Changing an antibody Fv against UPF0235 protein COX00_01150

The chemical problem at this site was to cover nonpolar side chains while also accommodating the charged and polar ones around them, since burying a charge without a partner is costly. The site was a largely helical surface of UPF0235 protein COX00_01150, from the Parcubacteria group. All structures and binding outcomes described here were computed, and none was measured.

Target sequence: MKLSVKVLPNAKRSEIVGWLGSALKIKLSAPPMEGRANNELINFLSDFIHCSKSEVTIERGLSGKLKRITLPIDREELDNLLRAYFSGTGS

Starting Fv: VH: EVQLVESGGGVVQPGGSLRLSCAVSGFTVSSYKMHWVRQAPGKGLDWVSLIRKGDGTTYYADSVKGRFTISRDSSKNSLYLQMNSLRTEDTALYYCAKFGYFIVGDTLTADVIWGQGTMVTVSS VL: DIQMTQSPSSLSASVGDRVTITCRASQSVYKLLNWYQQKPGKAPKLLIYVADNLESGVPSRFSGSGSGTDFTLTISSLQPEDFATYYCQQLMPRSATFGPGTKVDIK

Backbone model:
Amino acid sequence: MKLSVKVLPNAKRSEIVGWLGSALKIKLSAPPMEGRANNELINFLSDFIHCSKSEVTIERGLSGKLKRITLPIDREELDNLLRAYFSGTGS
Amino acid sequence: EVQLVESGGGVVQPGGSLRLSCAVSGFTVSSYKMHWVRQAPGKGLDWVSLIRKGDGTTYYADSVKGRFTISRDSSKNSLYLQMNSLRTEDTALYYCAKFGYFIVGDTLTADVIWGQGTMVTVSS
Amino acid sequence: DIQMTQSPSSLSASVGDRVTITCRASQSVYKLLNWYQQKPGKAPKLLIYVADNLESGVPSRFSGSGSGTDFTLTISSLQPEDFATYYCQQLMPRSATFGPGTKVDIK
């Protein structure tokens, strides 16, 4: 699936914050330099869904902090993961 | 009524092949992620494979990759497991299963269904 | 593959005992973890879903807790019908691996 992500760099730890419109807000524990932030985003998302890093791709042509990402899961799988993720953080 | 009914089990020699079937009633097989799970006699539950809804992307346990193929047929509303190059350690009761969730308010709710299983025995 | 472990592998207990079973995942599965009860000759029965939610029709003496990698199933007061094998299962998008099981026997 394709997903819009709003990146918030320089965080203490990488974490999903929530939705901002149609974009998923993600804090990254990386400096705002595009190469480093992009690498951390791929690492974080591949760990989040348990896939290889090569299966997470950042599309060309988006601005620095707004990314369009291709993920090897569907929307229902993403929504289930997000609900489980936020339920774990709210316990 | 929702039902999963497995068939196609039997006795086969090592290196042989079998095709298991799972007849699905009460829902459309292609609309949900579907699984095969096996249990060797006196042993624990062992996840084998899944097929995703929609595009039908497949995943396998490492122990069966390259030997087993999960598939489905929407016209027959059935799930299949093609098992090739069978080994004695593949001897098990094979279940087809649905391990789903649906959303109630802000909470995931389980939608879990098991078949009764079909026995596969691989012996020389 | 995500590796699941359970502890203990077996236990003996008396009716009325509090029983605690633990499950550990090799990677975070968040709260995507189910608990099952299985008796000989039967398909597994769902007890707990999404780590800590009680399935409909399951007695309230069963409870689950945990998130991430460490999970617990608790039976607050063991009943005769609770002697069975218990399995945890992770449900990440690409697999649905089980723990090796915990057999609960009568003392």

Numbering is sequential along each chain and follows no antibody scheme. In the starting model, heavy-chain K33, R52 and K53 paired with an acidic patch made of target D74, E76 and E77, while the light chain covered the surface around target H50, L81 and A84.

1. With heavy-chain F to Y at position 102 and light-chain K to R at position 31 swapped in, the Fv ended up a weaker predicted binder than the start. Heavy-chain F102 had made no lasting contact, and light-chain K31 had rested against target S87 and G88. Both changes were conservative, but the variant could not be placed reliably on the target, so its contacts offered no explanation.

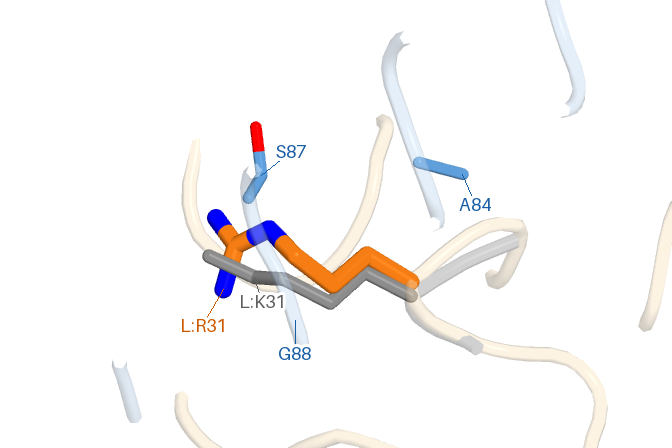
Light-chain K to R at position 31 near target A84, S87 and G88, with the old side chain gray, the new one orange and target residues blue. Here and below, any dashes link polar atoms that lie close in one sampled model; the text goes by what most predictions agree on, which may be fewer bonds.

2. Light-chain P to A at position 93 rendered the Fv far less potent in predicted binding than the start. This CDR-L3 proline had nestled against target I73, E77 and L81. Alanine offers less surface and frees the backbone, and either might have mattered, but the new binding geometry was too uncertain to tell.

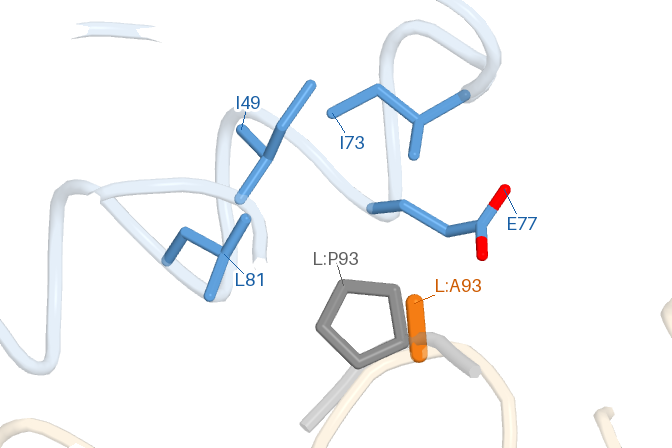
Light-chain P to A at position 93, with target I49, I73, E77 and L81.

3. For the design with heavy-chain K to H at position 53 and light-chain S to N at position 28, predicted affinity fell sharply from the start. The lysine had formed a salt bridge with target E76, and the serine a backbone hydrogen bond to target H50. A mostly neutral histidine would probably pair less well with glutamate, although no dependable pose emerged and neither change was tested alone.

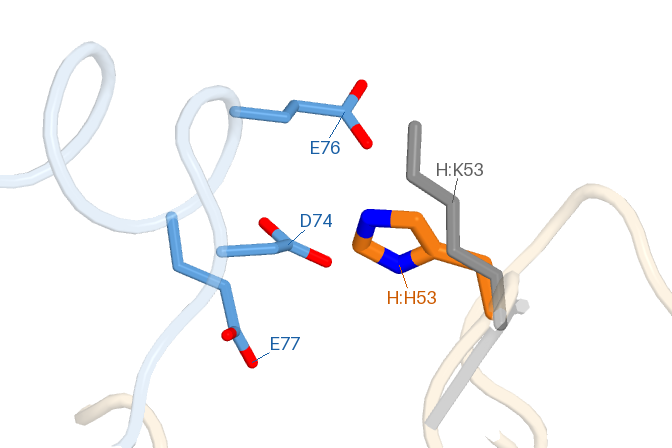
Heavy-chain K to H at position 53, overlaid on the earlier pose, with target D74, E76 and E77.

4. Light-chain R to V at position 94 greatly improved predicted affinity, giving the best design so far. Arginine had contacted target C51 and formed a salt bridge with E55, whereas valine lay against target H50 and C51. Heavy-chain Y59 now hydrogen-bonded to target E55, and heavy-chain R52 traded its salt bridge with target D74 for a hydrogen bond to the P72 backbone. The compact side chain may have fitted this target loop better, outweighing the contacts lost. It was carried forward.

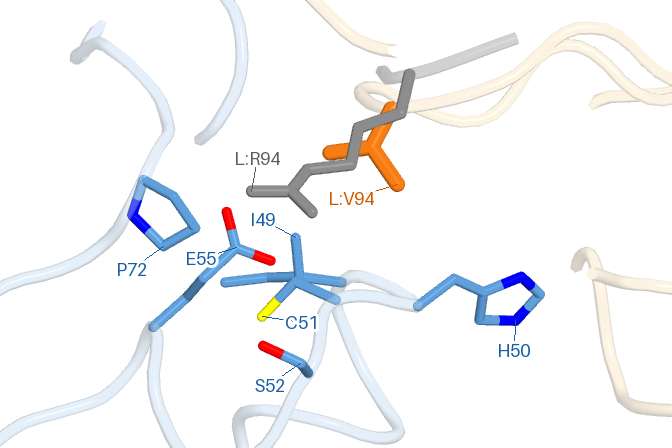
Light-chain R to V at position 94, with target H50, C51, E55 and P72.

5. With light-chain M to L at position 92, the Fv ended up a weaker predicted binder than design 4. Methionine had reached both target H50 and L81, but leucine kept only H50, and light-chain Y30 also lost touch with target L81. Both side chains are hydrophobic, so methionine's longer, unbranched shape probably made the difference.

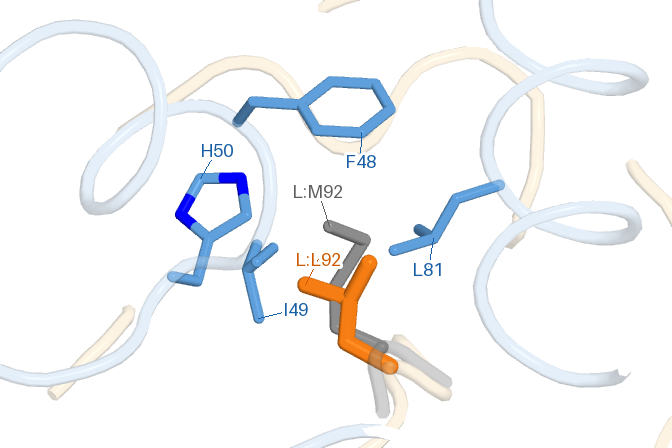
Light-chain M to L at position 92, with target F48, I49, H50 and L81.

6. Light-chain P to F at position 93 made the Fv a less potent predicted binder than design 4. Phenylalanine kept proline's contacts with target I73 and L81 and added E77. However, heavy-chain K33 lost its salt bridge to target E77, and heavy-chain R52 came away from target I73. With smaller and larger replacements both faring worse, proline's particular shape and rigidity seemed to suit this spot.

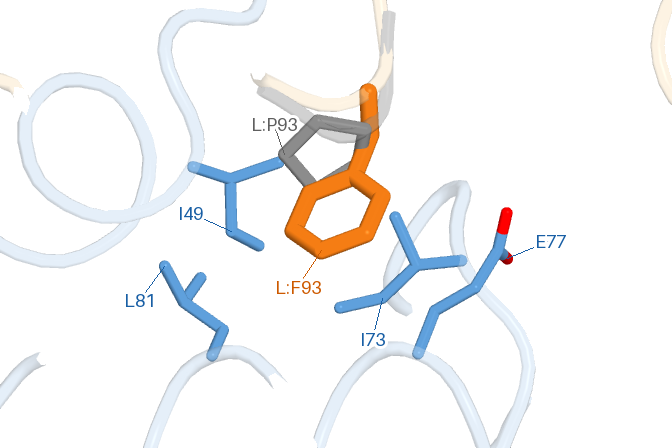
Light-chain P to F at position 93, with target I49, I73, E77 and L81.

7. For heavy-chain D to K at position 106, computed affinity fell steeply relative to design 4. In that design, the CDR-H3 aspartate had held target R83 through a salt bridge and a backbone hydrogen bond. Lysine made no persistent contact. The likely reason was the charge reversal, which left a positive side chain where the arginine had previously found a negative partner.

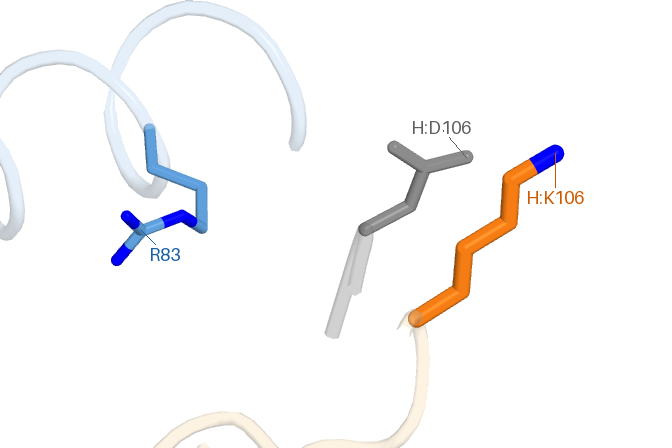
Heavy-chain D to K at position 106, with target R83.

8. Two heavy-chain changes, F to Y at position 102 and D to S at position 111, improved predicted affinity over design 4, and both stayed in the best design so far. Neither old residue had contacted the target consistently. The new tyrosine only grazed target N80 and the serine found no steady partner, but heavy-chain Y101 now settled against N80. That suggested an indirect adjustment of CDR-H3. Neither change could be credited alone, and the same tyrosine had been part of a losing pair in design 1.

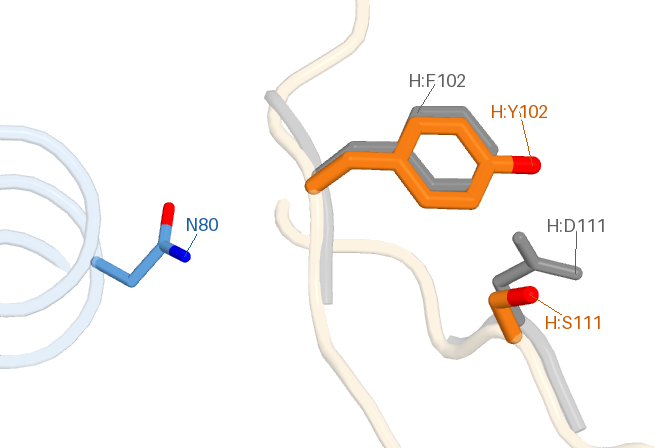
Heavy-chain F to Y at position 102 and D to S at position 111, with target N80.

9. Swapping in heavy-chain Y to N at position 101 and Y to F at position 102 left a much weaker predicted binder than design 8. Y101 had leaned on target N80 and made a backbone hydrogen bond to it, while asparagine merely brushed target E76. Heavy-chain residues 102 and 108 also lost touch with N80. The loop appeared to have loosened there, through either change or both.

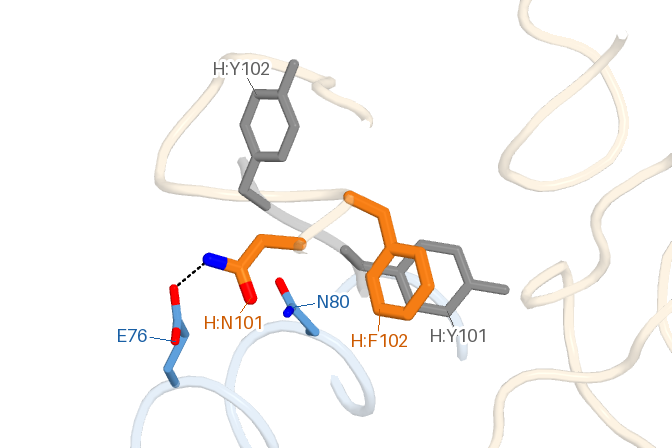
Heavy-chain Y to N at position 101 and Y to F at position 102, with target E76 and N80.

10. Heavy-chain Y to H at position 101, together with light-chain S to T at position 28, rendered the Fv far less potent in modelled binding than design 8. Histidine kept only a trace of tyrosine's contact with target N80. Threonine preserved the backbone hydrogen bond to target H50, but nearby light-chain Y30 lost its hydrogen bond to the target F48 backbone. The cost could have come from either chain.

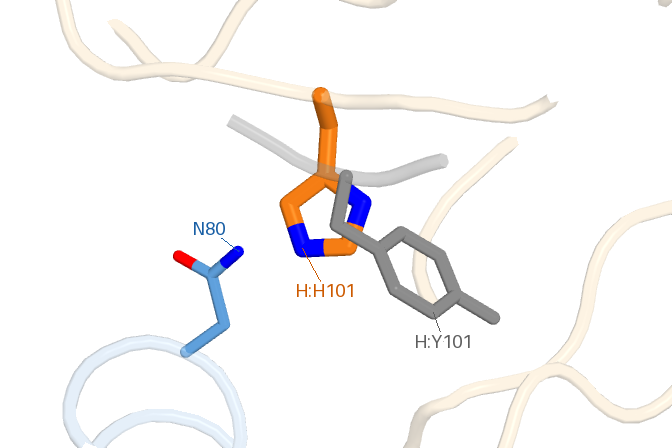
Heavy-chain Y to H at position 101, with target N80.

11. For the design with heavy-chain Y to S at position 102 and I to S at position 103, predicted affinity dropped far below that of design 8. Isoleucine had lain across target D79 and R83, whereas serine hardly reached R83. Residue 102 exchanged a faint contact with target N80 for one with E76. Heavy-chain Y101 and D106 lost their backbone hydrogen bonds, and R52 its salt bridge to target E77, so the larger side chains may have helped position their neighbours.

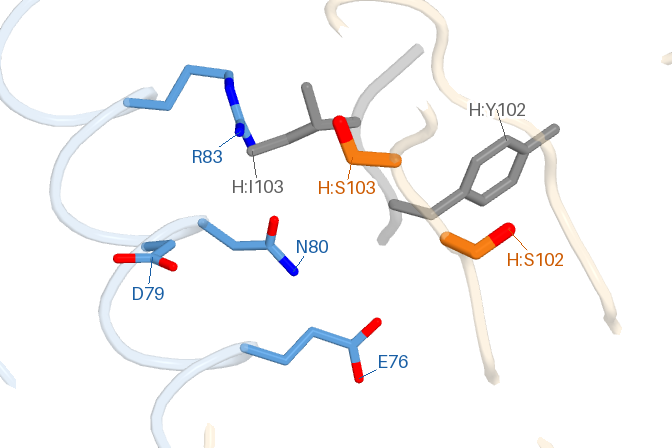
Heavy-chain Y to S at position 102 and I to S at position 103, with target E76, D79, N80 and R83.

12. Heavy-chain L to G at position 108 greatly weakened predicted affinity compared with design 8. Leucine had sat against target N80, and glycine had no side chain to take its place. A backbone hydrogen bond to target R83 also shifted from heavy-chain D106 to I103. Lost packing and a floppier loop were both plausible causes.

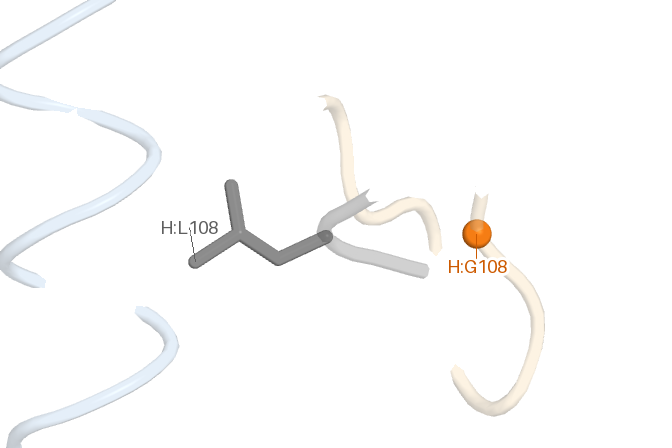
Heavy-chain L to G at position 108, with the earlier Fv overlaid on the new pose and no target residue near enough to draw.

13. With heavy-chain Y to L at position 101 and I to W at position 103, the Fv came out a weaker predicted binder than design 8. Tryptophan kept isoleucine's contact with target R83, lost D79 and gained a hydrogen bond to N80. Leucine gave up tyrosine's hold on N80, only skimming it and target E76, and heavy-chain K53 lost a salt bridge to target D74. The gains apparently did not cover the losses.

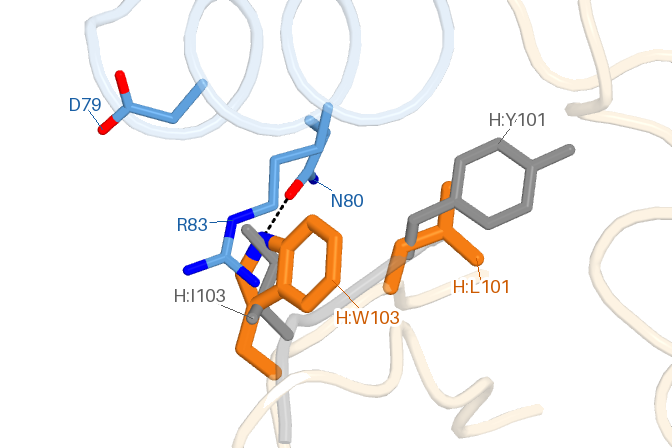
Heavy-chain Y to L at position 101 and I to W at position 103, with target D79, N80 and R83.

14. Heavy-chain L to M at position 108 and light-chain L to A at position 32 rendered the Fv a far less potent predicted binder than design 8. Methionine contacted target R83 in place of N80. Alanine scarcely reached target A84, which leucine had covered, and light-chain Y30 lost its hydrogen bond to the target F48 backbone. Poorer fit at either position could have been responsible.

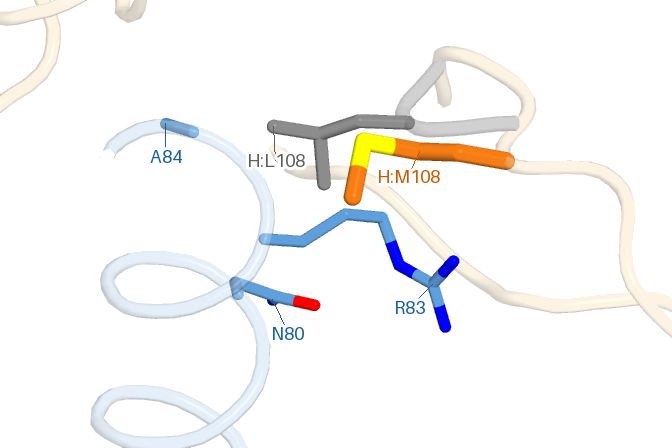
Heavy-chain L to M at position 108, with target N80, R83 and A84.

15. For heavy-chain Y to R at position 59, predicted affinity rose relative to design 8, and the change was kept. This CDR-H2 tyrosine had touched and hydrogen-bonded to target E55, and arginine formed a salt bridge with it. The charge pairing probably outweighed losses elsewhere, including the heavy-chain R52 hydrogen bond to target P72 and the heavy-chain K53 salt bridge to target D74.

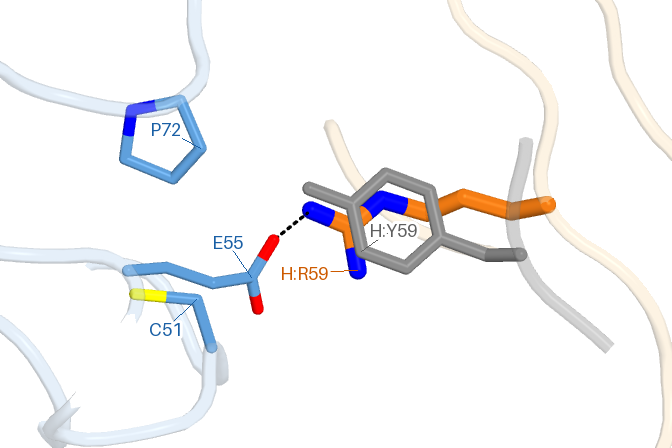
Heavy-chain Y to R at position 59, with target C51, E55 and P72.

Design 15 was the best overall, with a confidently modelled interface and far better predicted binding than the start. It carried light-chain V94 and heavy-chain R59, Y102 and S111.

Final Fv: VH: EVQLVESGGGVVQPGGSLRLSCAVSGFTVSSYKMHWVRQAPGKGLDWVSLIRKGDGTTRYADSVKGRFTISRDSSKNSLYLQMNSLRTEDTALYYCAKFGYYIVGDTLTASVIWGQGTMVTVSS VL: DIQMTQSPSSLSASVGDRVTITCRASQSVYKLLNWYQQKPGKAPKLLIYVADNLESGVPSRFSGSGSGTDFTLTISSLQPEDFATYYCQQLMPVSATFGPGTKVDIK

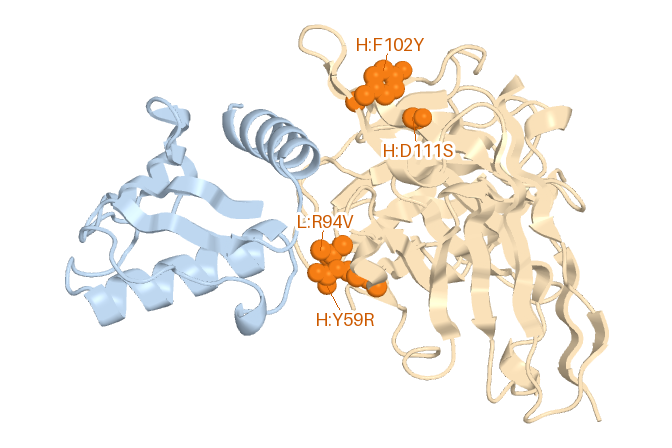
The final complex, with the target pale blue, the Fv pale orange and side chains that differ from the start as orange spheres.

The predictions favored matching charge locally: basic heavy-chain residues at 33, 52, 53 and 59 facing target E77, E76 and E55, and acidic heavy-chain D106 facing target R83. Around target N80 and R83, they favored the aromatic and branched side chains of heavy-chain Y101, I103 and L108, with Y102 and S111 supported only as a pair. On the light chain, they favored long, flexible M92, rigid P93 and compact V94 across target H50 and L81, with Y30 (never varied) and L32 covering target A84. They argued against reversing the charge at heavy-chain 106, trimming the CDR-H3 side chains that met the target, or assuming that similar hydrophobic residues were interchangeable.